# Recognition of a bacterial arsenic resistance operon repressor by a minibinder

The target is a bacterial arsenic resistance operon repressor, or possibly one domain of it: MKIEIYDPAMCCSSGLCGPSIDPVLVKMNDAVMALKKQGVHVERFNLAQQPKAFMENPEVKSLLTKNGKKILPITIVNGKVFKTGEYPSYEELCQALGIEPLKVKPISLVNR

The starting design is an 84-residue minibinder: GYAPAENLVSYEEGDYVFFMLWADDDGKFQWDDNGELRVDYRDYTIIVNRDEYTVTVNGYEAELLTIDPQDDDTFLLFFRVKKQ

A model of the two together, with the target as the first chain:
């Protein structure tokens, strides 16, 4: 299970590096952390920090060439473009991967 | 015309410096009447001509890698120059 996220230009890999914090980027960072704990391989590429990655993926290159920067972010699930122009939710990604979201609290160990 | 420096990034690979230049989010590249576009980025002066398919970086000839810079649906210019 692999997810690749091609982010717009940001000063750092999460976009959470300035005095103003975008709630959408916080949600996406939290989703990525949860997916990694579930064993999903997640890579993120930032247009400012890893421009080479955008040119090495033919589909990303084509989308960017024909639509411009507004096509970002691009999310790829298991090698297929899943969403463009906005970030997917954690639940959308879990459904696409066929895994259960970590919304369920840990099983209580108090058994009577 | 002109393109803003913030729409340009570069990376080095092998003997080349590669450049990627994007059109603004709301528009297309602002070519002048001669088909020319200028970007001033750090100590680089970059001139692209879509009609002649030419790029220069500080007067040195560069290779335009974008297949169809004249296409109205082309929002990315990709080019490289040999390291000096």
């Amino acid at each position: 299970m692999k997810i690749e996220i091609y982010d717009p230009a940001m000063c750092c890999s999460s976009g959470l590096c300035g005095p103003s914090i975008d709630p959408v980027l916080v949600k996406m960072n939290d989703a990525v952390m949860a997916l990694k704990k579930q064993g999903v391989h997640v890579e993120r590429f930032n247009l400012a920090q890893q421009p080479k990655a955008f040119m090495e993926n033919p589909e990303v290159k084509s989308l960017l060439t024909k639509n411009g920067k507004k096509i970002l972010p691009i999310t790829i699930v298991n090698g297929k473009v899943f969403k463009t122009g906005e970030y997917p939710s954690y639940e959308e990604l879990c459904q696409a991967l066929g895994i259960e979201p970590l919304k369920v609290k840990p099983i209580s160990l108090v058994n009577r | 015309g002109y393109a803003p420096a913030e729409n340009l990034v570069s990376y080095e690979e092998g003997d080349y410096v590669f450049f990627m230049l994007w059109a603004d989010d709301d528009g297309k590249f602002q070519w002048d009447d001669n088909g020319e576009l200028r970007v001033d980025y750090r100590d680089y002066t970059i001139i692209v001509n879509r009609d002649e398919y030419t790029v220069t970086v500080n007067g040195y000839e560069a290779e335009l890698l974008t297949i169809d810079p004249q296409d109205d649906d082309t929002f990315l210019l990709f080019f490289r120059v040999k390291k000096q």

The site is mostly helical. It includes the target's nonpolar Leu47, Pro51, Met55 and Leu64, the charged Lys52 and Glu56, and a lysine-rich stretch from Thr65 to Lys70. The binder meets it with β-strands and adjoining loops. All structures and binding outcomes described here come from computation, not from measurement.

Each candidate is made from, and compared with, the working design, meaning the best variant up to that point.

## The strand surface and its adjoining loop

The first candidate changes binder Phe75 to Lys and Leu76 to Met. Phe75, in a loop, forms a backbone-to-backbone hydrogen bond with target Thr65 and lies against Lys66, Asn67 and Gly68. Leu76, on strand 7, touches target Met55 and Thr65. Predicted affinity increases, and both substitutions are carried forward. Lys75 preserves the loop's contacts, Met76 shifts to target Leu64, and binder Phe18 and Met20 reach target Met55 and Phe54, respectively. Flexible side chains may fit better here, although neither substitution can be credited alone.

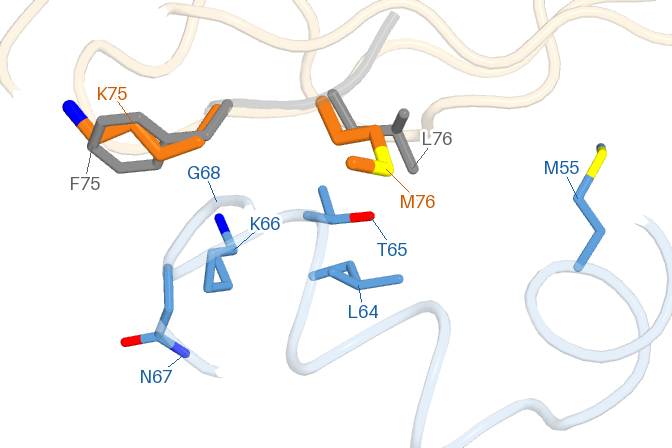
Phe75 to Lys and Leu76 to Met, with old side chains gray, new ones orange, and target Met55 and Leu64 through Gly68 blue. The close-ups each come from a single predicted structure, whose polar contacts are dashed; the text goes by what most predictions agree on, which may be fewer bonds.

On strand 2, binder Met20 rests against target Pro51, Phe54 and Met55. With Met20 to Arg, predicted binding is greatly reduced. The candidate cannot be placed reliably on the target, but a likely cause is the cost of burying a charge among nonpolar residues.

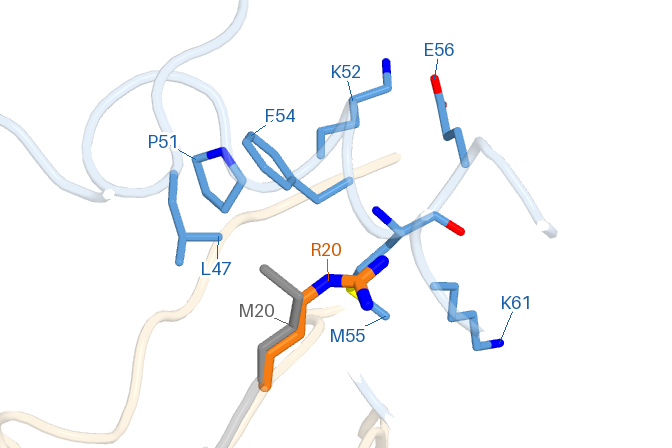
Met20 to Arg, overlaid on the working design's pose, with target residues including Pro51, Phe54 and Met55.

Lys75 to Thr alters the binder residue that bonds to the backbone of target Thr65 and lies along Lys66 through Gly68. The substitution is predicted to be severely damaging, and no dependable binding geometry emerges. Threonine branches at its β-carbon, next to the backbone, and may disfavor the conformation this loop needs.

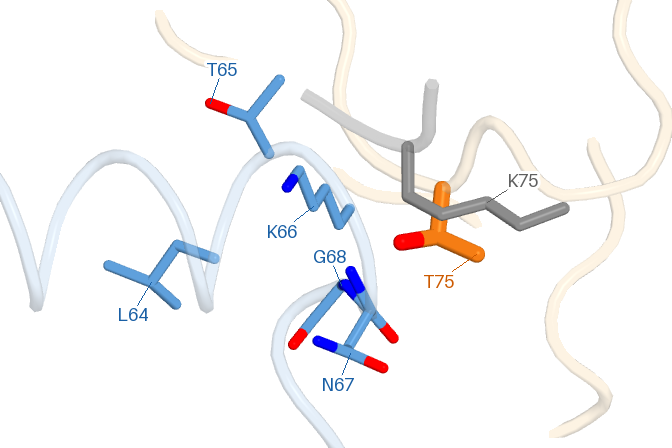
Lys75 to Thr beside target Leu64 through Gly68.

The next candidate changes binder Tyr11 to Leu on strand 1, where the tyrosine covers target Pro51, Lys52 and Met55. Predicted affinity decreases. The new contacts are uncertain, but aromatic rings often stack well on proline, and leucine probably cannot supply the same broad face.

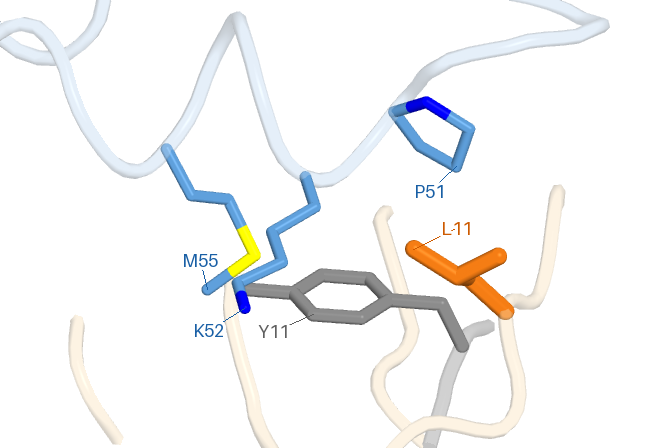
Tyr11 to Leu with target Pro51, Lys52 and Met55.

Met76 to Trp enlarges a binder side chain that touches target Leu64. Predicted binding is reduced, so methionine stays. Tryptophan reaches target Met55, Lys61, Leu64 and Thr65 and hydrogen-bonds to Thr65, yet binder Phe18 and Met20 lose their respective contacts with target Met55 and Phe54. The bulky ring may make its own contacts at its neighbors' expense.

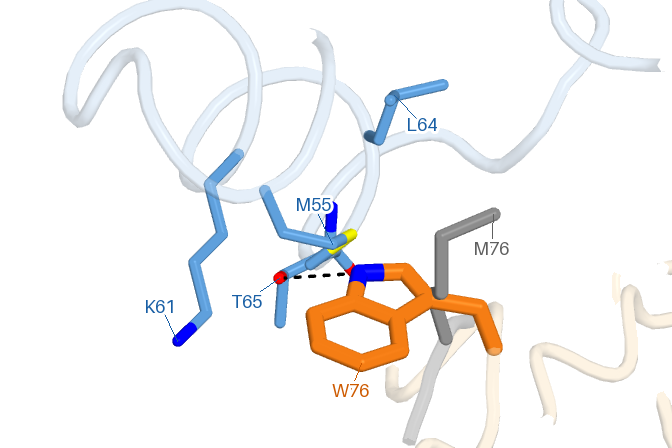
Met76 to Trp among target Met55, Lys61, Leu64 and Thr65.

## Around target Thr65

Ile67 to Gly removes a binder loop side chain that has no persistent contact with the target. Predicted affinity increases greatly, and this candidate becomes the working design. Gly67 only grazes target Thr65, but binder Thr66 now meets target Lys61 and Thr65, and binder Trp22 reaches target Gly68. Binder Phe18, Met20 and Phe78 give up contacts with target Met55, Phe54 and Lys61, respectively. The effect is probably indirect, with a smaller, more flexible residue letting the binder settle differently against the helix.

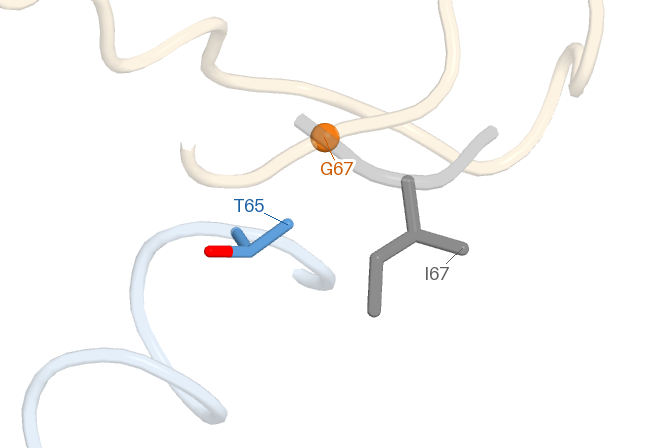
Ile67 to Gly near target Thr65, with the earlier binder overlaid on the candidate's pose.

On the binder's strand 7, one candidate combines Met76 to Asn with Phe78 to Val. Met76 now touches target Met55 and Thr65, and Phe78 also touches Met55. Together the substitutions are predicted to be highly damaging. Asn76 lies against target Leu64 and Thr65, Val78 scarcely reaches Met55, and contacts rearrange elsewhere. Poorer nonpolar cover for Met55 is a plausible cause, though the two effects cannot be separated.

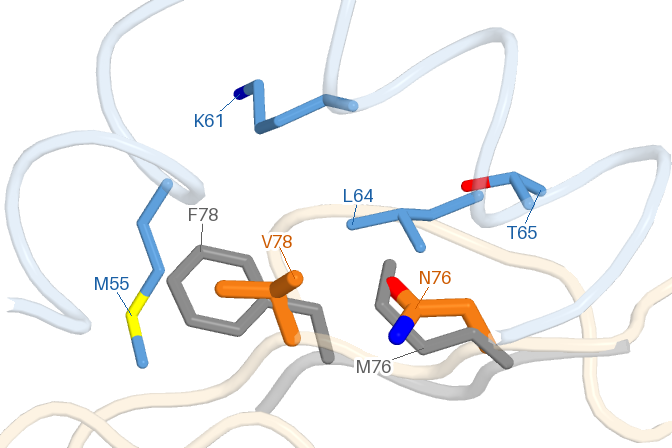
Met76 to Asn and Phe78 to Val with target Met55, Lys61, Leu64 and Thr65.

Binder Thr66, on strand 6, sits against target Lys61 and Thr65. On changing Thr66 to Tyr, predicted affinity decreases sharply. Tyrosine keeps the same partners, so the contacts do not explain the loss. The ring may simply be too large for this close approach.

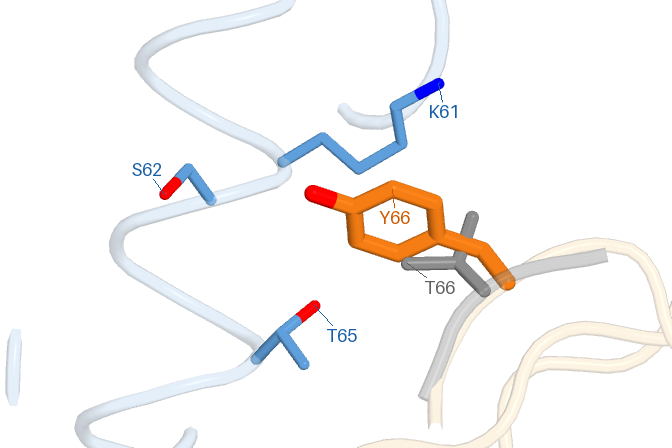
Thr66 to Tyr facing target Lys61, Ser62 and Thr65.

Lys75 to Ser shortens the binder side chain that runs along target Lys66, Asn67 and Gly68. Predicted binding is reduced. Serine retains the backbone bond to target Thr65 and adds a hydrogen bond to the backbone of Lys66, but its packing shrinks to Asn67. The added bond apparently does not make up for the lost length.

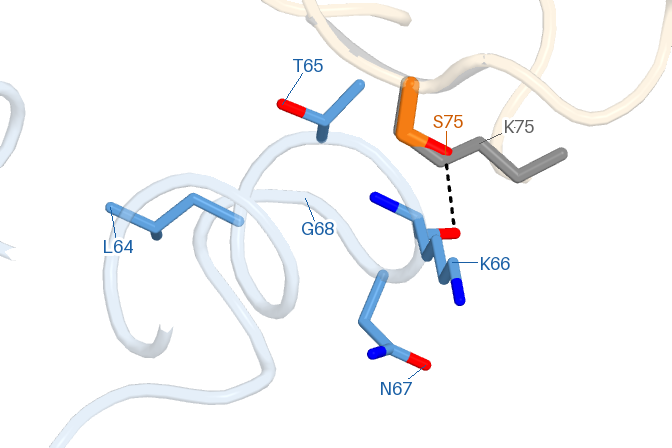
Lys75 to Ser alongside target Leu64 through Gly68.

## The rim and the nonpolar center

Another candidate pairs Glu13 to Arg with Asp25 to Leu. Binder Glu13, on strand 1, forms a salt bridge with target Lys52 while lying near the like-charged Glu56. Binder Asp25, in a loop, has a backbone hydrogen bond with target Lys70. Predicted affinity decreases steeply. Arg13 bridges to Glu56 but brings positive charge close to Lys52, and Leu25 makes no lasting contact. Either change could be responsible, and both remove negative charge opposite a lysine-rich site.

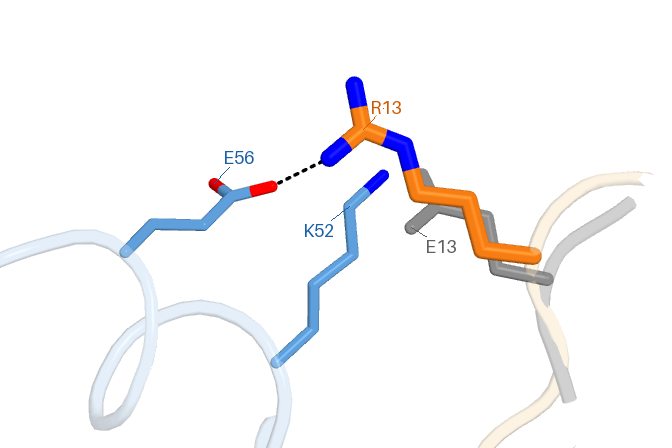
Glu13 to Arg with target Lys52 and Glu56.

Trp22 to Phe, on the binder's strand 2, trims a ring that touches target Leu47, Leu64, Gly68 and Lys69. This is predicted to be advantageous, and the substitution joins the working design. Phenylalanine keeps all those partners, while binder Val9 gains contact with target Leu47 and binder Lys75 leaves target Gly68. The smaller ring may let the neighboring strand approach more closely.

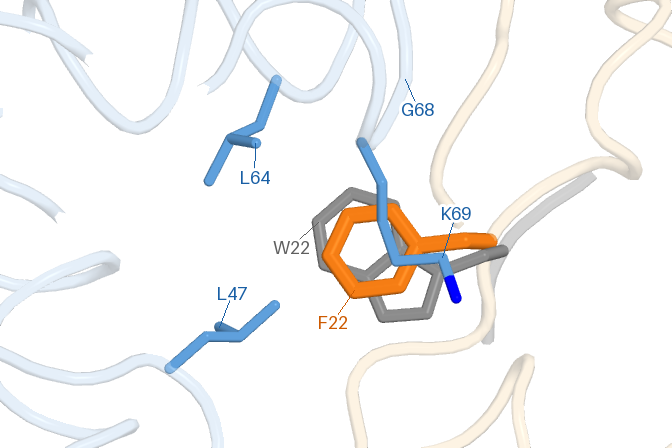
Trp22 to Phe among target Leu47, Leu64, Gly68 and Lys69.

Binder Lys75 now touches target Lys66 and Asn67 and still bonds to the backbone of Thr65. With Lys75 to Ile, predicted binding is greatly reduced. Isoleucine lies against target Lys66, Asn67 and Gly68, but the backbone hydrogen bond is gone. Both isoleucine and threonine are β-branched, and both cost more than serine, which suggests that branching distorts this loop.

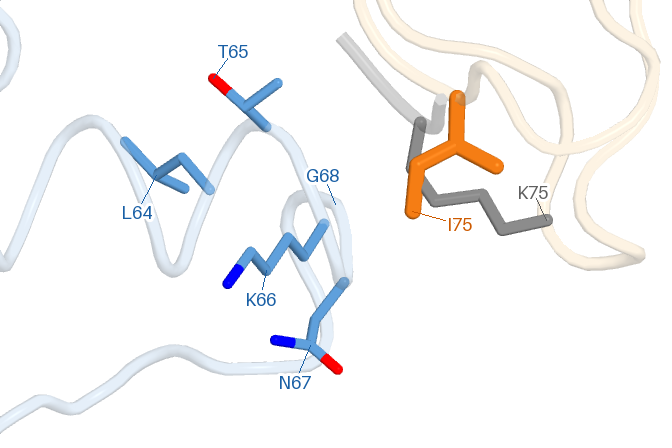
Lys75 to Ile next to target Leu64 through Gly68.

Phe78 to Tyr adds a hydroxyl to a binder ring resting on target Met55. The substitution is predicted to be tolerated, with no clear gain, and is not retained. Tyrosine makes the same contact, presumably through the ring that both residues share.

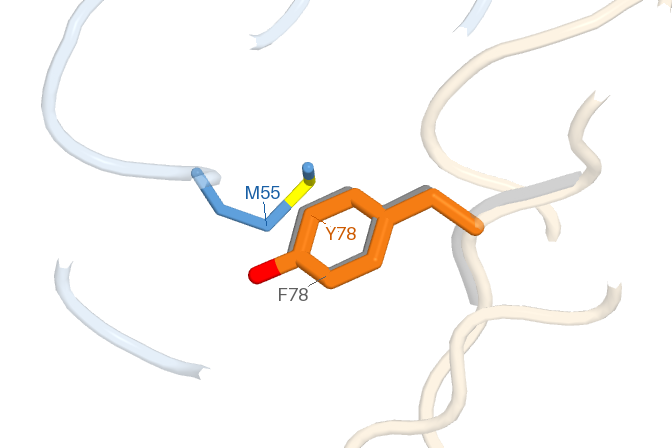
Phe78 to Tyr against target Met55.

## Contacts with the target's lysines

Asp25 to Tyr changes the binder loop residue that has a backbone hydrogen bond with target Lys70. Predicted binding is essentially unchanged, and aspartate stays. Tyrosine leans on Lys70 instead, so packing may compensate for the lost bond.

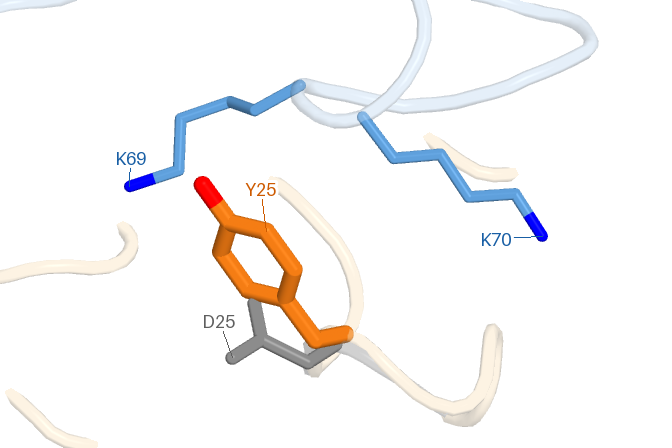
Asp25 to Tyr near target Lys69 and Lys70.

Glu13 to Asp shortens the binder side chain that pairs with target Lys52 near Glu56. Predicted affinity stays about level, and the working design keeps glutamate. Aspartate preserves the packing and salt bridge with Lys52 while avoiding Glu56, which suggests that the nearby like charge costs little.

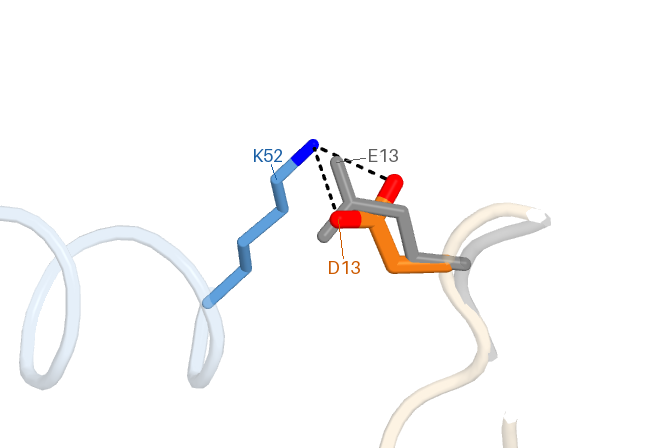
Glu13 to Asp with target Lys52.

Glu6 to Gln neutralizes a binder loop residue that has a backbone hydrogen bond with target Lys69. The change is predicted to be tolerated without clear benefit and is not carried forward. The bond persists, probably because it does not depend on the side chain's charge.

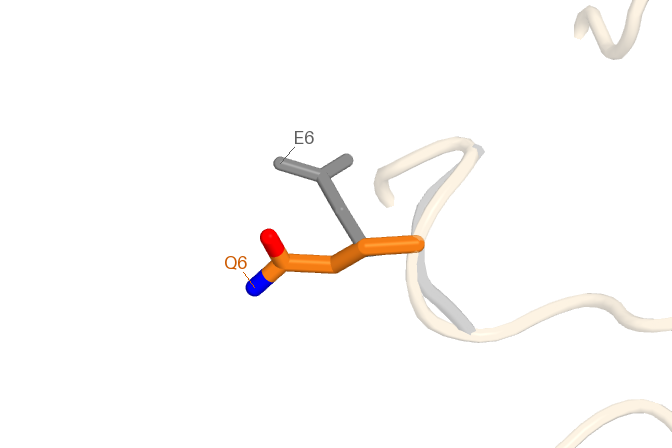
Glu6 to Gln, with no target residue near enough to be drawn.

## The assembled interface

The best design overall carries Trp22 to Phe, Ile67 to Gly, Phe75 to Lys and Leu76 to Met: GYAPAENLVSYEEGDYVFFMLFADDDGKFQWDDNGELRVDYRDYTIIVNRDEYTVTVNGYEAELLTGDPQDDDTKMLFFRVKKQ

Its predicted binding is greatly improved over the starting design, and its interface is modelled with confidence.

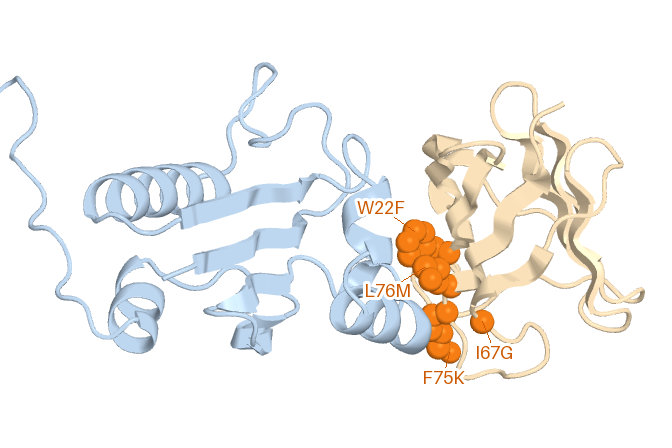
The whole final complex, with the target pale blue, the binder pale orange and the side chains that differ from the start as orange spheres.

The predictions favor a binder that covers target Leu47, Pro51, Met55 and Leu64 with a largely nonpolar strand surface. Here that means Val9, an aromatic Tyr11, flexible methionines at 20 and 76, Phe in preference to Trp at 22, and Phe or Tyr at 78. Opposite target Thr65, they favor a compact Thr66 and Gly67 in the binder, along with a long, unbranched Lys75 that keeps its backbone hydrogen bond. At the rim, either acidic residue at binder position 13 suits target Lys52, and positions 6 and 25 allow some variation.

The predictions disfavor arginine at binder position 20, leucine at 11, bulky rings at 66 or 76, and short or β-branched residues at 75. They also weigh against shrinking 76 and 78 together, and against combining a positive charge at 13 with leucine at 25.